# Reading side-chain replacements in a minibinder for a heavy metal resistance protein

The target is a heavy metal resistance protein from Alphaproteobacteria.

Target sequence: MIQSARTYLLVSFLLATLAGTVAAWSTTTYFASRVQEPSLHQMIHRDLRLTSQQSAQVAEIEARYSAQRQRRENEMRAANARLAASIETDRQLSAEVQAAIEDFHLAMGELQMETIRYVFEIRETLTPEQQTRFDATVTAYLTEQEL

Starting binder sequence: MTPQEVARDFLIDVLEYVIVEMIAKGKPPEDIQEAIDLLDYVKNNNLSEDELLDAMKINLSIWQKSA

Predicted complex (target, then binder):
Amino acid sequence: MIQSARTYLLVSFLLATLAGTVAAWSTTTYFASRVQEPSLHQMIHRDLRLTSQQSAQVAEIEARYSAQRQRRENEMRAANARLAASIETDRQLSAEVQAAIEDFHLAMGELQMETIRYVFEIRETLTPEQQTRFDATVTAYLTEQEL
Amino acid sequence: MTPQEVARDFLIDVLEYVIVEMIAKGKPPEDIQEAIDLLDYVKNNNLSEDELLDAMKINLSIWQKSA
């Protein structure tokens, strides 16, 4: 139903995470999880019929994103560990609890922005015909699960 | 923002994230449902500090299961 600006809708919702809207956050979280799925990786490398040069460029982008994702997930894990320890220490919504929450949100927001950049970097390696198929696949991913 | 508002917003954001992660990873439906139930509880109630702290501990347990 909402297909007229599928890529722009995704970007708009993801960028709105800086504004903190509930709808944007739900969409951004969902998008980040779907982009990390092995099935998207398989679609990019097998179904788009990449040239050897495109495959090398995509592999480099994927390796960089994988490292970024790992760093952000480690930061979120560390923030959660601090949160658990702070709650056990004095069982109140202390400044330490709030600082851990802020660290988690920062890492999550950075991961979401890095995920958006990753998608657009992949797209930039593609021909217009490949971009059309890529955009359709990303939109189908999100609209079938968004319901 | 008050500390209660900060904690509430955090719980909502983390639970939405972890539910999607657990679905994507194929975690047991029972664990996914626990996260959904907690999310609904937090969204539909005006929780006290003690209730928010309890919910945060449950959320941490759910987050560990999502790994």

All structures and outcomes here are computed predictions, and none has been measured in an experiment.

## Step 1: V20T

Is the V20T variant predicted to be a poorer binder than the starting design?

Result: No, it is predicted to be an equivalent binder. On binder helix 1, V20 rests against target Y30 and S33. The similarly sized threonine keeps only Y30, at no apparent cost. The starting design remains the running best.

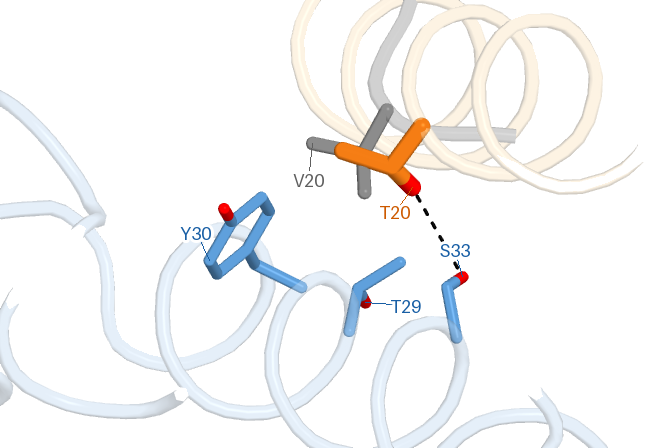
V20T beside target T29, Y30 and S33, with the old side chain in gray, the new one in orange and target residues in blue. Here and below, any dashes link polar atoms that lie close in one sampled model; the description keeps to bonds found in a majority of the models.

## Step 2: V20M+E49V

Does V20M+E49V make the binder bind the target better in the model?

Result: No, it is predicted to bind worse, and the pair is dropped. The variant cannot be placed reliably, so its contacts are unknown. E49, on binder helix 3, lies against target L93 and hydrogen bonds to its backbone. A valine side chain cannot make that bond, though the longer methionine at binder position 20 could also be responsible.

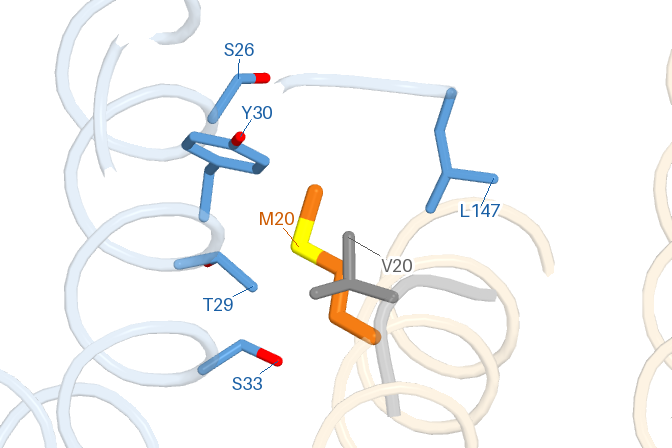
V20M with target S26, T29, Y30 and S33.

## Step 3: V14S

Does V14S do anything to predicted binding at all?

Result: Yes, it greatly strengthens predicted binding, and this variant becomes the running best. Both side chains touch target F104 from binder helix 1, but the binder settles differently. Its Y17 trades target T29 for L111, and its D50 gains a backbone hydrogen bond with target R91. Binder F10 and D13 lose target H105 and W25, respectively, while binder K25 nears the like-charged target R77. The smaller serine may allow a better overall fit.

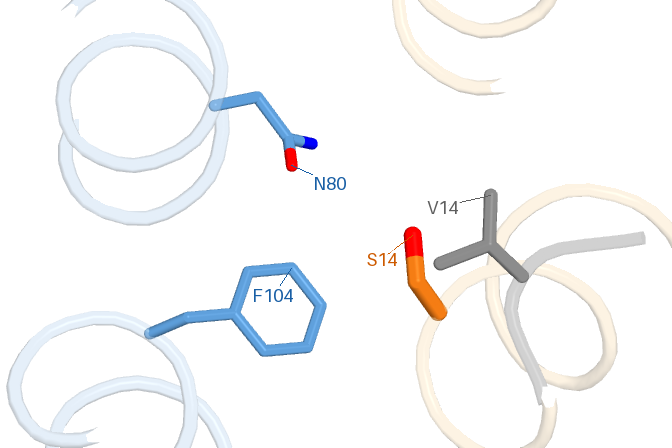
V14S with target N80 and F104.

## Step 4: D13E+D40S

Does D13E+D40S make the modelled binder–target association less stable?

Result: Yes, the modelled association becomes less stable, so neither replacement is kept. D13, on binder helix 1, hydrogen bonds to target H105 and lies against H105 and M108. Glutamate keeps the bond and M108 but leans on target F104 as the pose moves. On binder helix 2, D40S gives up a faint contact with target T27. Glutamate's extra length may displace the binder, but the two effects cannot be separated.

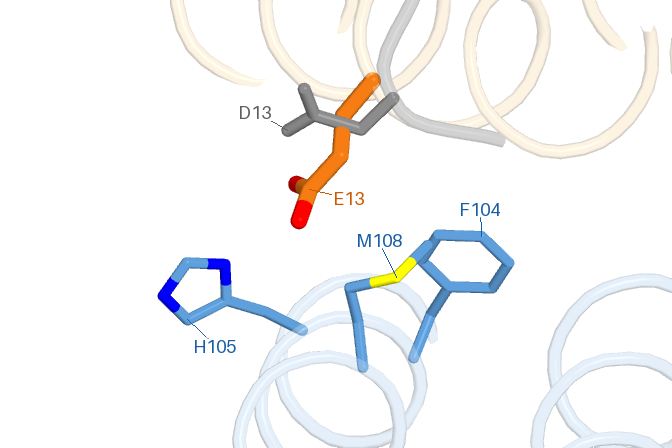
D13E with target F104, H105 and M108.

## Step 5: Y17Q+M56K

Is the Y17Q+M56K variant expected to be a poorer binder than the running best?

Result: Yes, it is predicted to be a far poorer binder, and it is set aside. Binder Y17 contacts target M76, M108 and L111, while M56 on binder helix 3 sits among target L83, I87, L93 and V97. No dependable pose emerges for the variant. Both patches are hydrophobic, so an amide and a charge plausibly suit them badly.

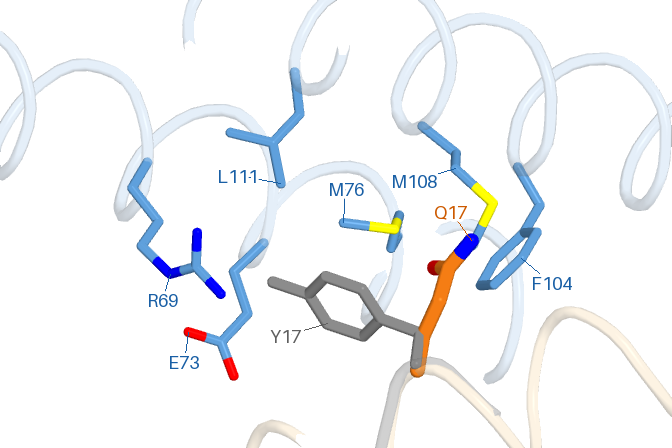
Y17Q laid onto the earlier design's pose, with target M76, F104, M108 and L111.

## Step 6: V6D+I23L

Does V6D+I23L improve computed binding?

Result: Yes, computed binding goes up, and both helix 1 replacements enter the running best. Binder V6 packs against target I101, which aspartate only grazes. Binder I23 skims target A32 and V35, whereas leucine settles against V35. That firmer hydrophobic contact may help, but neither replacement is tested alone.

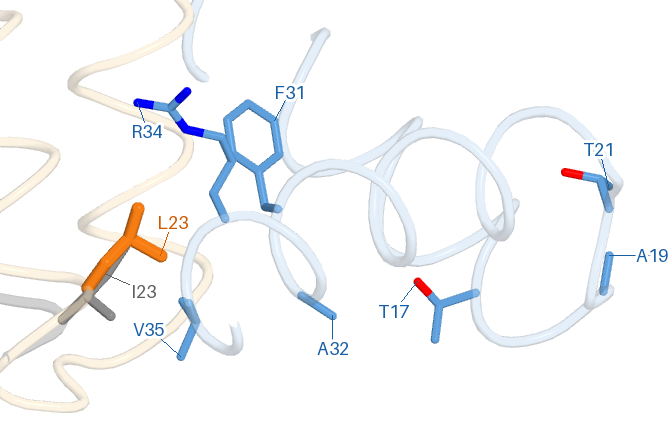
I23L with target F31, A32, R34 and V35.

## Step 7: K57G

Does K57G have any effect on predicted binding?

Result: Not really, the prediction is neutral and the running best stands. K57, on binder helix 3, touches target I87 and forms a salt bridge with E88, but also lies near the positive target R91. Glycine makes no lasting contact. Losing attraction and repulsion together may roughly balance out.

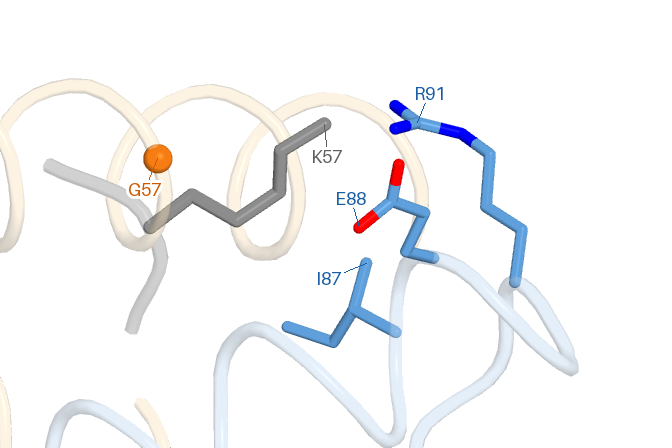
K57G with target I87, E88 and R91.

## Step 8: Y17F+Y41E

Does Y17F+Y41E destabilize the modelled complex?

Result: No, modelled stability is about the same, and the pair is not adopted. Binder F17 retains target M76, M108 and L111, suggesting that the tyrosine hydroxyl is dispensable. Position 41 on binder helix 2 makes no steady contact with the target in either form, and binder L23 picks up target A32.

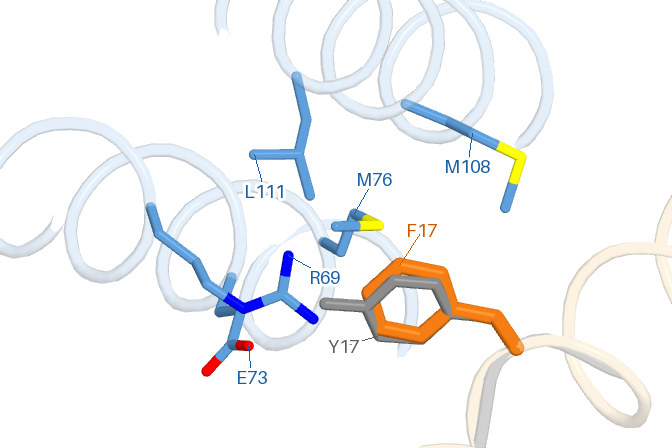
Y17F with target M76, M108 and L111, the old binder laid onto the new pose.

## Step 9: S14Q

Is the S14Q variant a poorer binder than the running best in the model?

Result: Yes, a far poorer one in the model, so serine stays. Glutamine still touches target F104 and adds a hydrogen bond to N80. Elsewhere, however, binder D13 loses target M108, and binder D50 loses its salt bridge with target R91. Together with V14S, this suggests that the site favors a small side chain over an extra hydrogen bond.

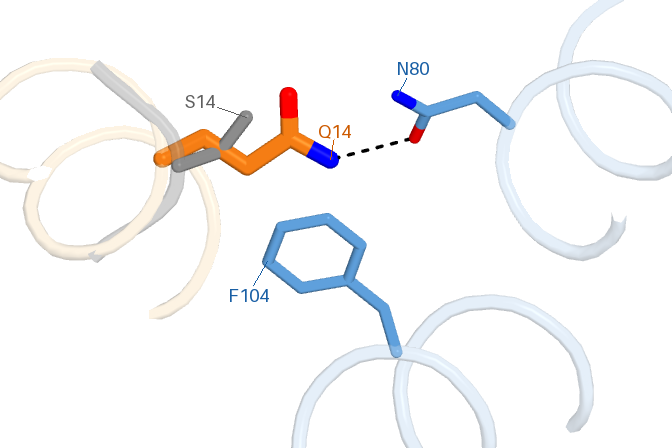
S14Q with target N80 and F104.

## Step 10: P3K+D13P

Is P3K+D13P expected to make the binder bind better?

Result: No, it is expected to bind far worse and is dropped. Near the start of binder helix 1, P3K keeps target L93 but loses Q98. D13P removes the hydrogen bond to target H105 and leaves only glancing contacts with target T29 and M108. That loss, or proline distorting the middle of the helix, could explain the drop, although P3K may contribute.

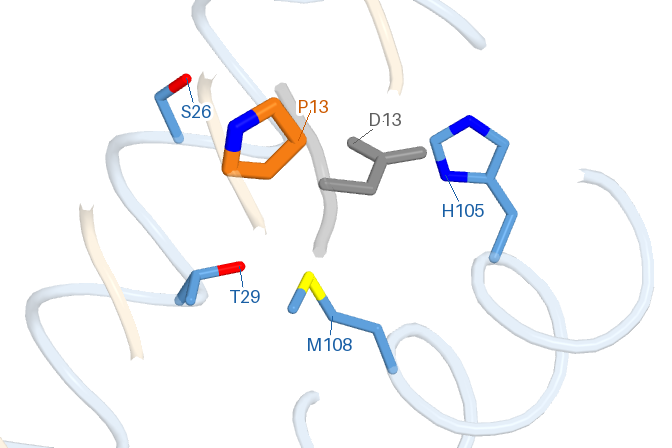
D13P with target S26, T29, H105 and M108.

## Step 11: I58Y+Q64R

Does I58Y+Q64R change computed binding at all?

Result: Not really, it is computed to be neutral, leaving the running best unchanged. On binder helix 3, position 58 has no stable target partner, and position 64 only brushes target R77 before and after. Binder M56 loses target L93. Both replaced positions seem too peripheral to matter much here.

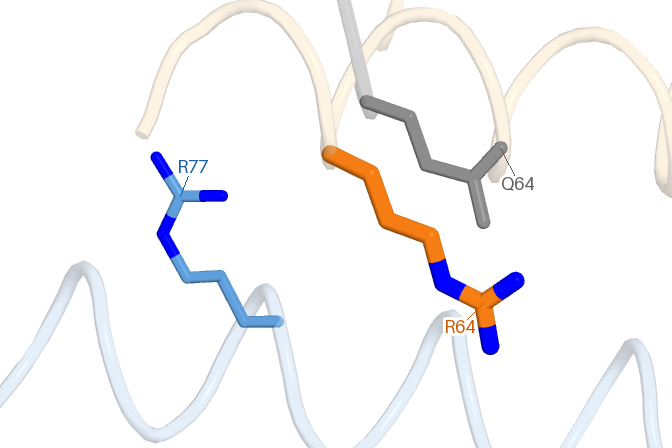
Q64R with target R77.

## Step 12: F10M

Does F10M make the predicted association less stable?

Result: Yes, the predicted association is less stable, so F10 stays. From binder helix 1, its ring nestles against target L83, I101 and F104. Methionine reaches these too and adds packing and a backbone hydrogen bond with target H105. Yet the pose moves, binder E21 loses its salt bridge with target R69, and binder M56 loses target L93. The rigid ring probably positions the binder better than a flexible chain does.

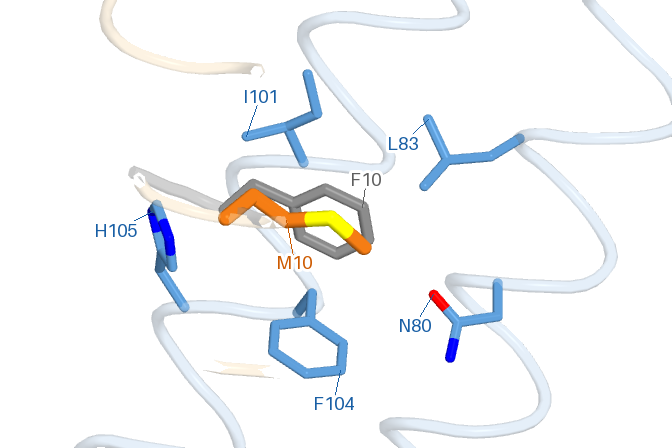
F10M with target L83, I101, F104 and H105.

## Step 13: V20P+L60A

Is the V20P+L60A variant predicted to be a poorer binder than the running best?

Result: No, it is predicted to be a better binder, and both replacements carry forward. Binder V20 by now has no steady partner, whereas proline meets target R34. On binder helix 3, L60A keeps target N80 and releases A81 and A84. Binder Q64 and A67 come to rest on target R77, while binder P3 loses target Q98. Alanine may let helix 3 approach more closely, and proline may reshape helix 1, but neither can be credited alone.

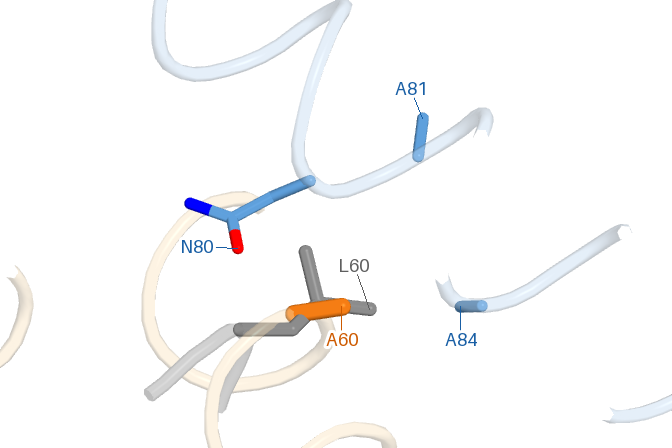
L60A with target N80, A81 and A84.

## Step 14: K57R+S66Q

Does K57R+S66Q give better modelled binding?

Result: No, modelled binding stays about the same, and the running best holds. Arginine repeats lysine's packing with target I87, its salt bridge to E88 and its closeness to the like-charged R91. Late in binder helix 3, glutamine hydrogen bonds to target R77 just as S66 does, so the chemistry changes little.

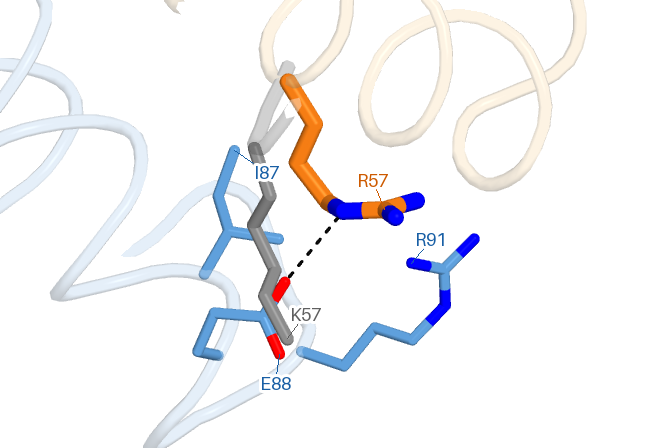
K57R with target I87, E88 and R91.

## Step 15: Y17M

Does Y17M do anything to expected binding?

Result: Not really, it is expected to be neutral, and tyrosine remains. Methionine keeps target M76 and M108 but gives up target L111 and the packing and hydrogen bond with E73. Meanwhile, binder S14 gains a hydrogen bond to target N80, and binder E21 packs against target E73. Hydrophobic cover for the two target methionines seems to matter more than an aromatic ring.

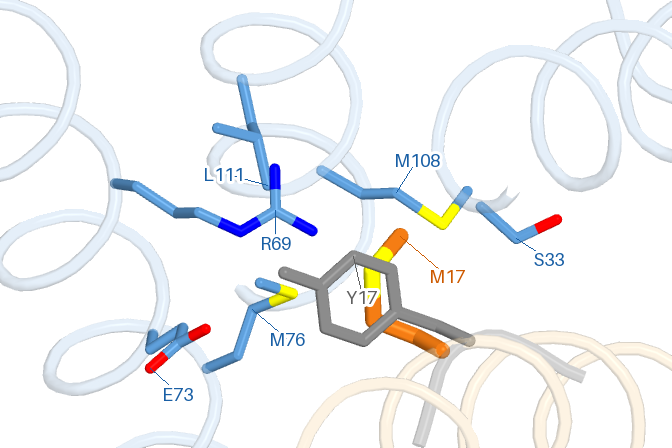
Y17M with target E73, M76, M108 and L111.

## Step 16: Q4E+D6R

Does Q4E+D6R make the computed association less stable?

Result: No, computed stability is about the same, and neither is retained. Early in binder helix 1, E4 touches target L93 as Q4 does. Binder R6 turns a marginal contact with target Q98 into a hydrogen bond, which may add little because water competes for such polar groups.

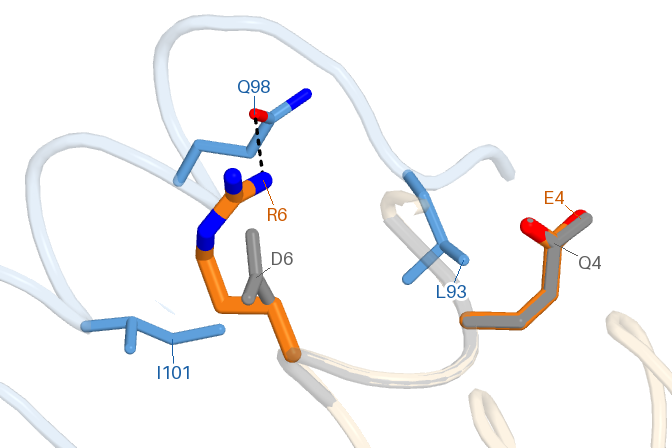
Q4E+D6R with target L93, Q98 and I101, the old binder laid onto the new pose.

## Step 17: E21D+A67M

Is the E21D+A67M variant modelled as a poorer binder than the running best?

Result: No, it is modelled as an equivalent binder and is not carried forward. Shortening E21 on binder helix 1 removes the salt bridge to target R69 while leaving a negative charge near target E73. At the binder's tail, methionine touches target R77 as alanine does. The contacts do not explain why the lost bridge costs so little.

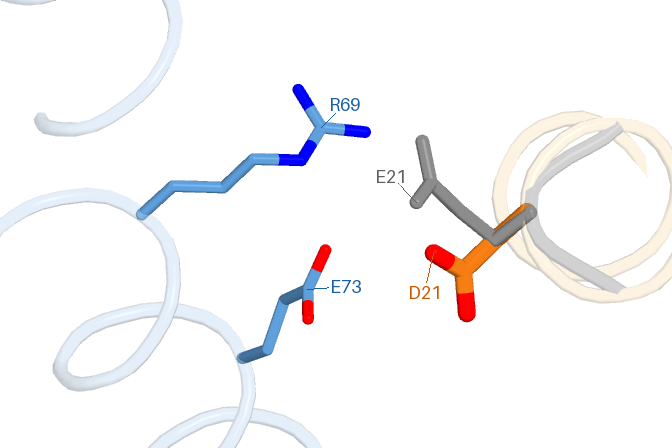
E21D with target R69 and E73, the old binder laid onto the new pose.

## Step 18: S14Y+W63T

Does S14Y+W63T raise predicted binding?

Result: No, it is predicted to bind worse and is set aside. W63, on binder helix 3, spans target M76, R77, N80 and F104, whereas threonine offers only a hydrogen bond to N80. Binder Y14 keeps target F104 and also engages N80. Salt bridges from binder K25 and D50 to target E73 and R91 disappear. Losing the broad ring, crowding position 14, or both may be to blame.

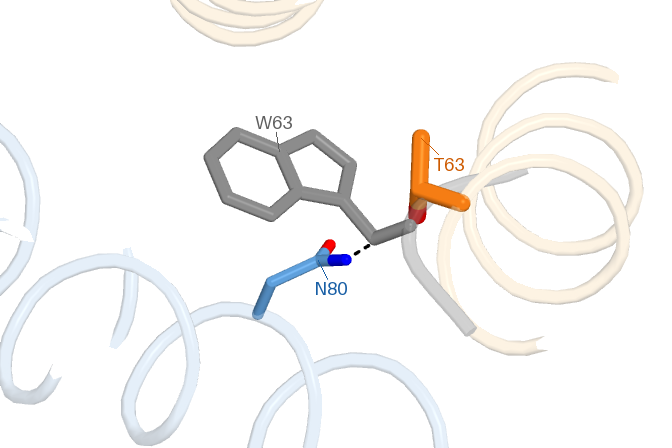
W63T with target N80, the old binder laid onto the new pose.

## Step 19: M56I+K57Y

Does M56I+K57Y make any difference to modelled binding?

Result: Not really, it is neutral in the model, so the running best stays. Binder I56 holds target L83 and I87 but no longer reaches L93, V97 or I101. Binder Y57 lies against target A84 and E88, swapping the salt bridge for a hydrogen bond and removing the repulsion with target R91. Either a shorter hydrophobic side chain suffices at position 56, or the two replacements offset each other.

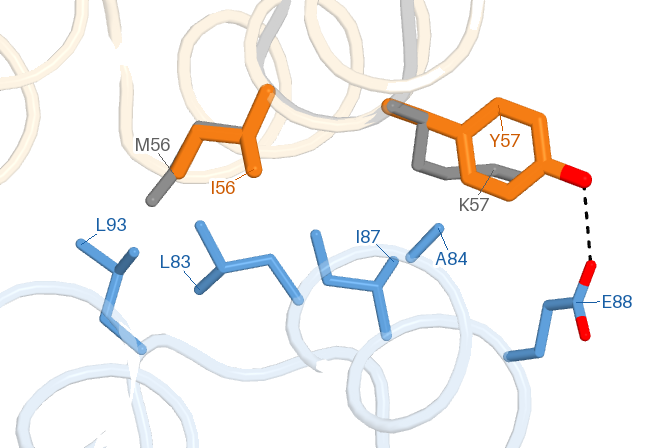
M56I+K57Y with target L83, A84, I87, E88 and L93, the old binder laid onto the new pose.

## What this target wants from a binder

The best design overall is V6D+V14S+V20P+I23L+L60A, predicted to bind far better than the start through a confidently modelled interface.

Final binder sequence: MTPQEDARDFLIDSLEYVIPEMLAKGKPPEDIQEAIDLLDYVKNNNLSEDELLDAMKINASIWQKSA

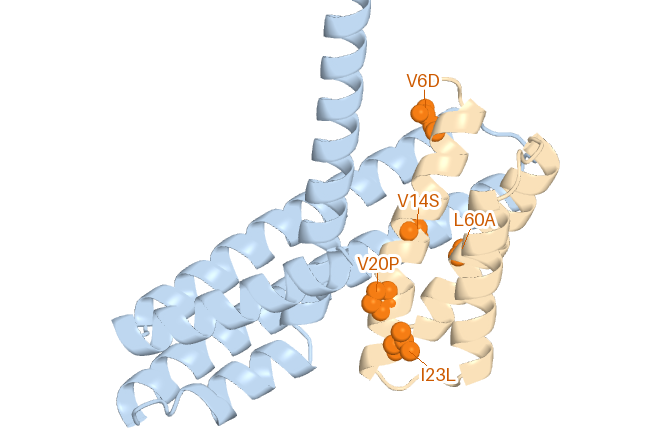
The whole final complex, with the target in pale blue, the binder in pale orange and side chains that differ from the start as orange spheres.

The predictions favor hydrophobic side chains on binder helices 1 and 3: an aromatic F10 against target L83, I101 and F104, and tyrosine, phenylalanine or methionine at binder position 17 over target M76 and M108. Paired replacements also point, less directly, to a nonpolar binder residue 56 by target L83 and I87 and to a broad binder W63.

Binder position 14, facing target F104, does best with the small serine. Binder D6 with L23, and P20 with A60, are favored as pairs. Among polar contacts, the predictions lean toward keeping binder D13 on target H105 and binder E49 on the target L93 backbone, again on paired evidence, while binder position 57 tolerates very different side chains.

The predictions argue against bulk at binder position 14 and against trading the F10 ring for methionine. They also disfavor making binder positions 17 and 56 polar together, and suggest caution with glutamate or proline at binder position 13. An added hydrogen bond is no assurance of better predicted binding when contacts elsewhere are lost.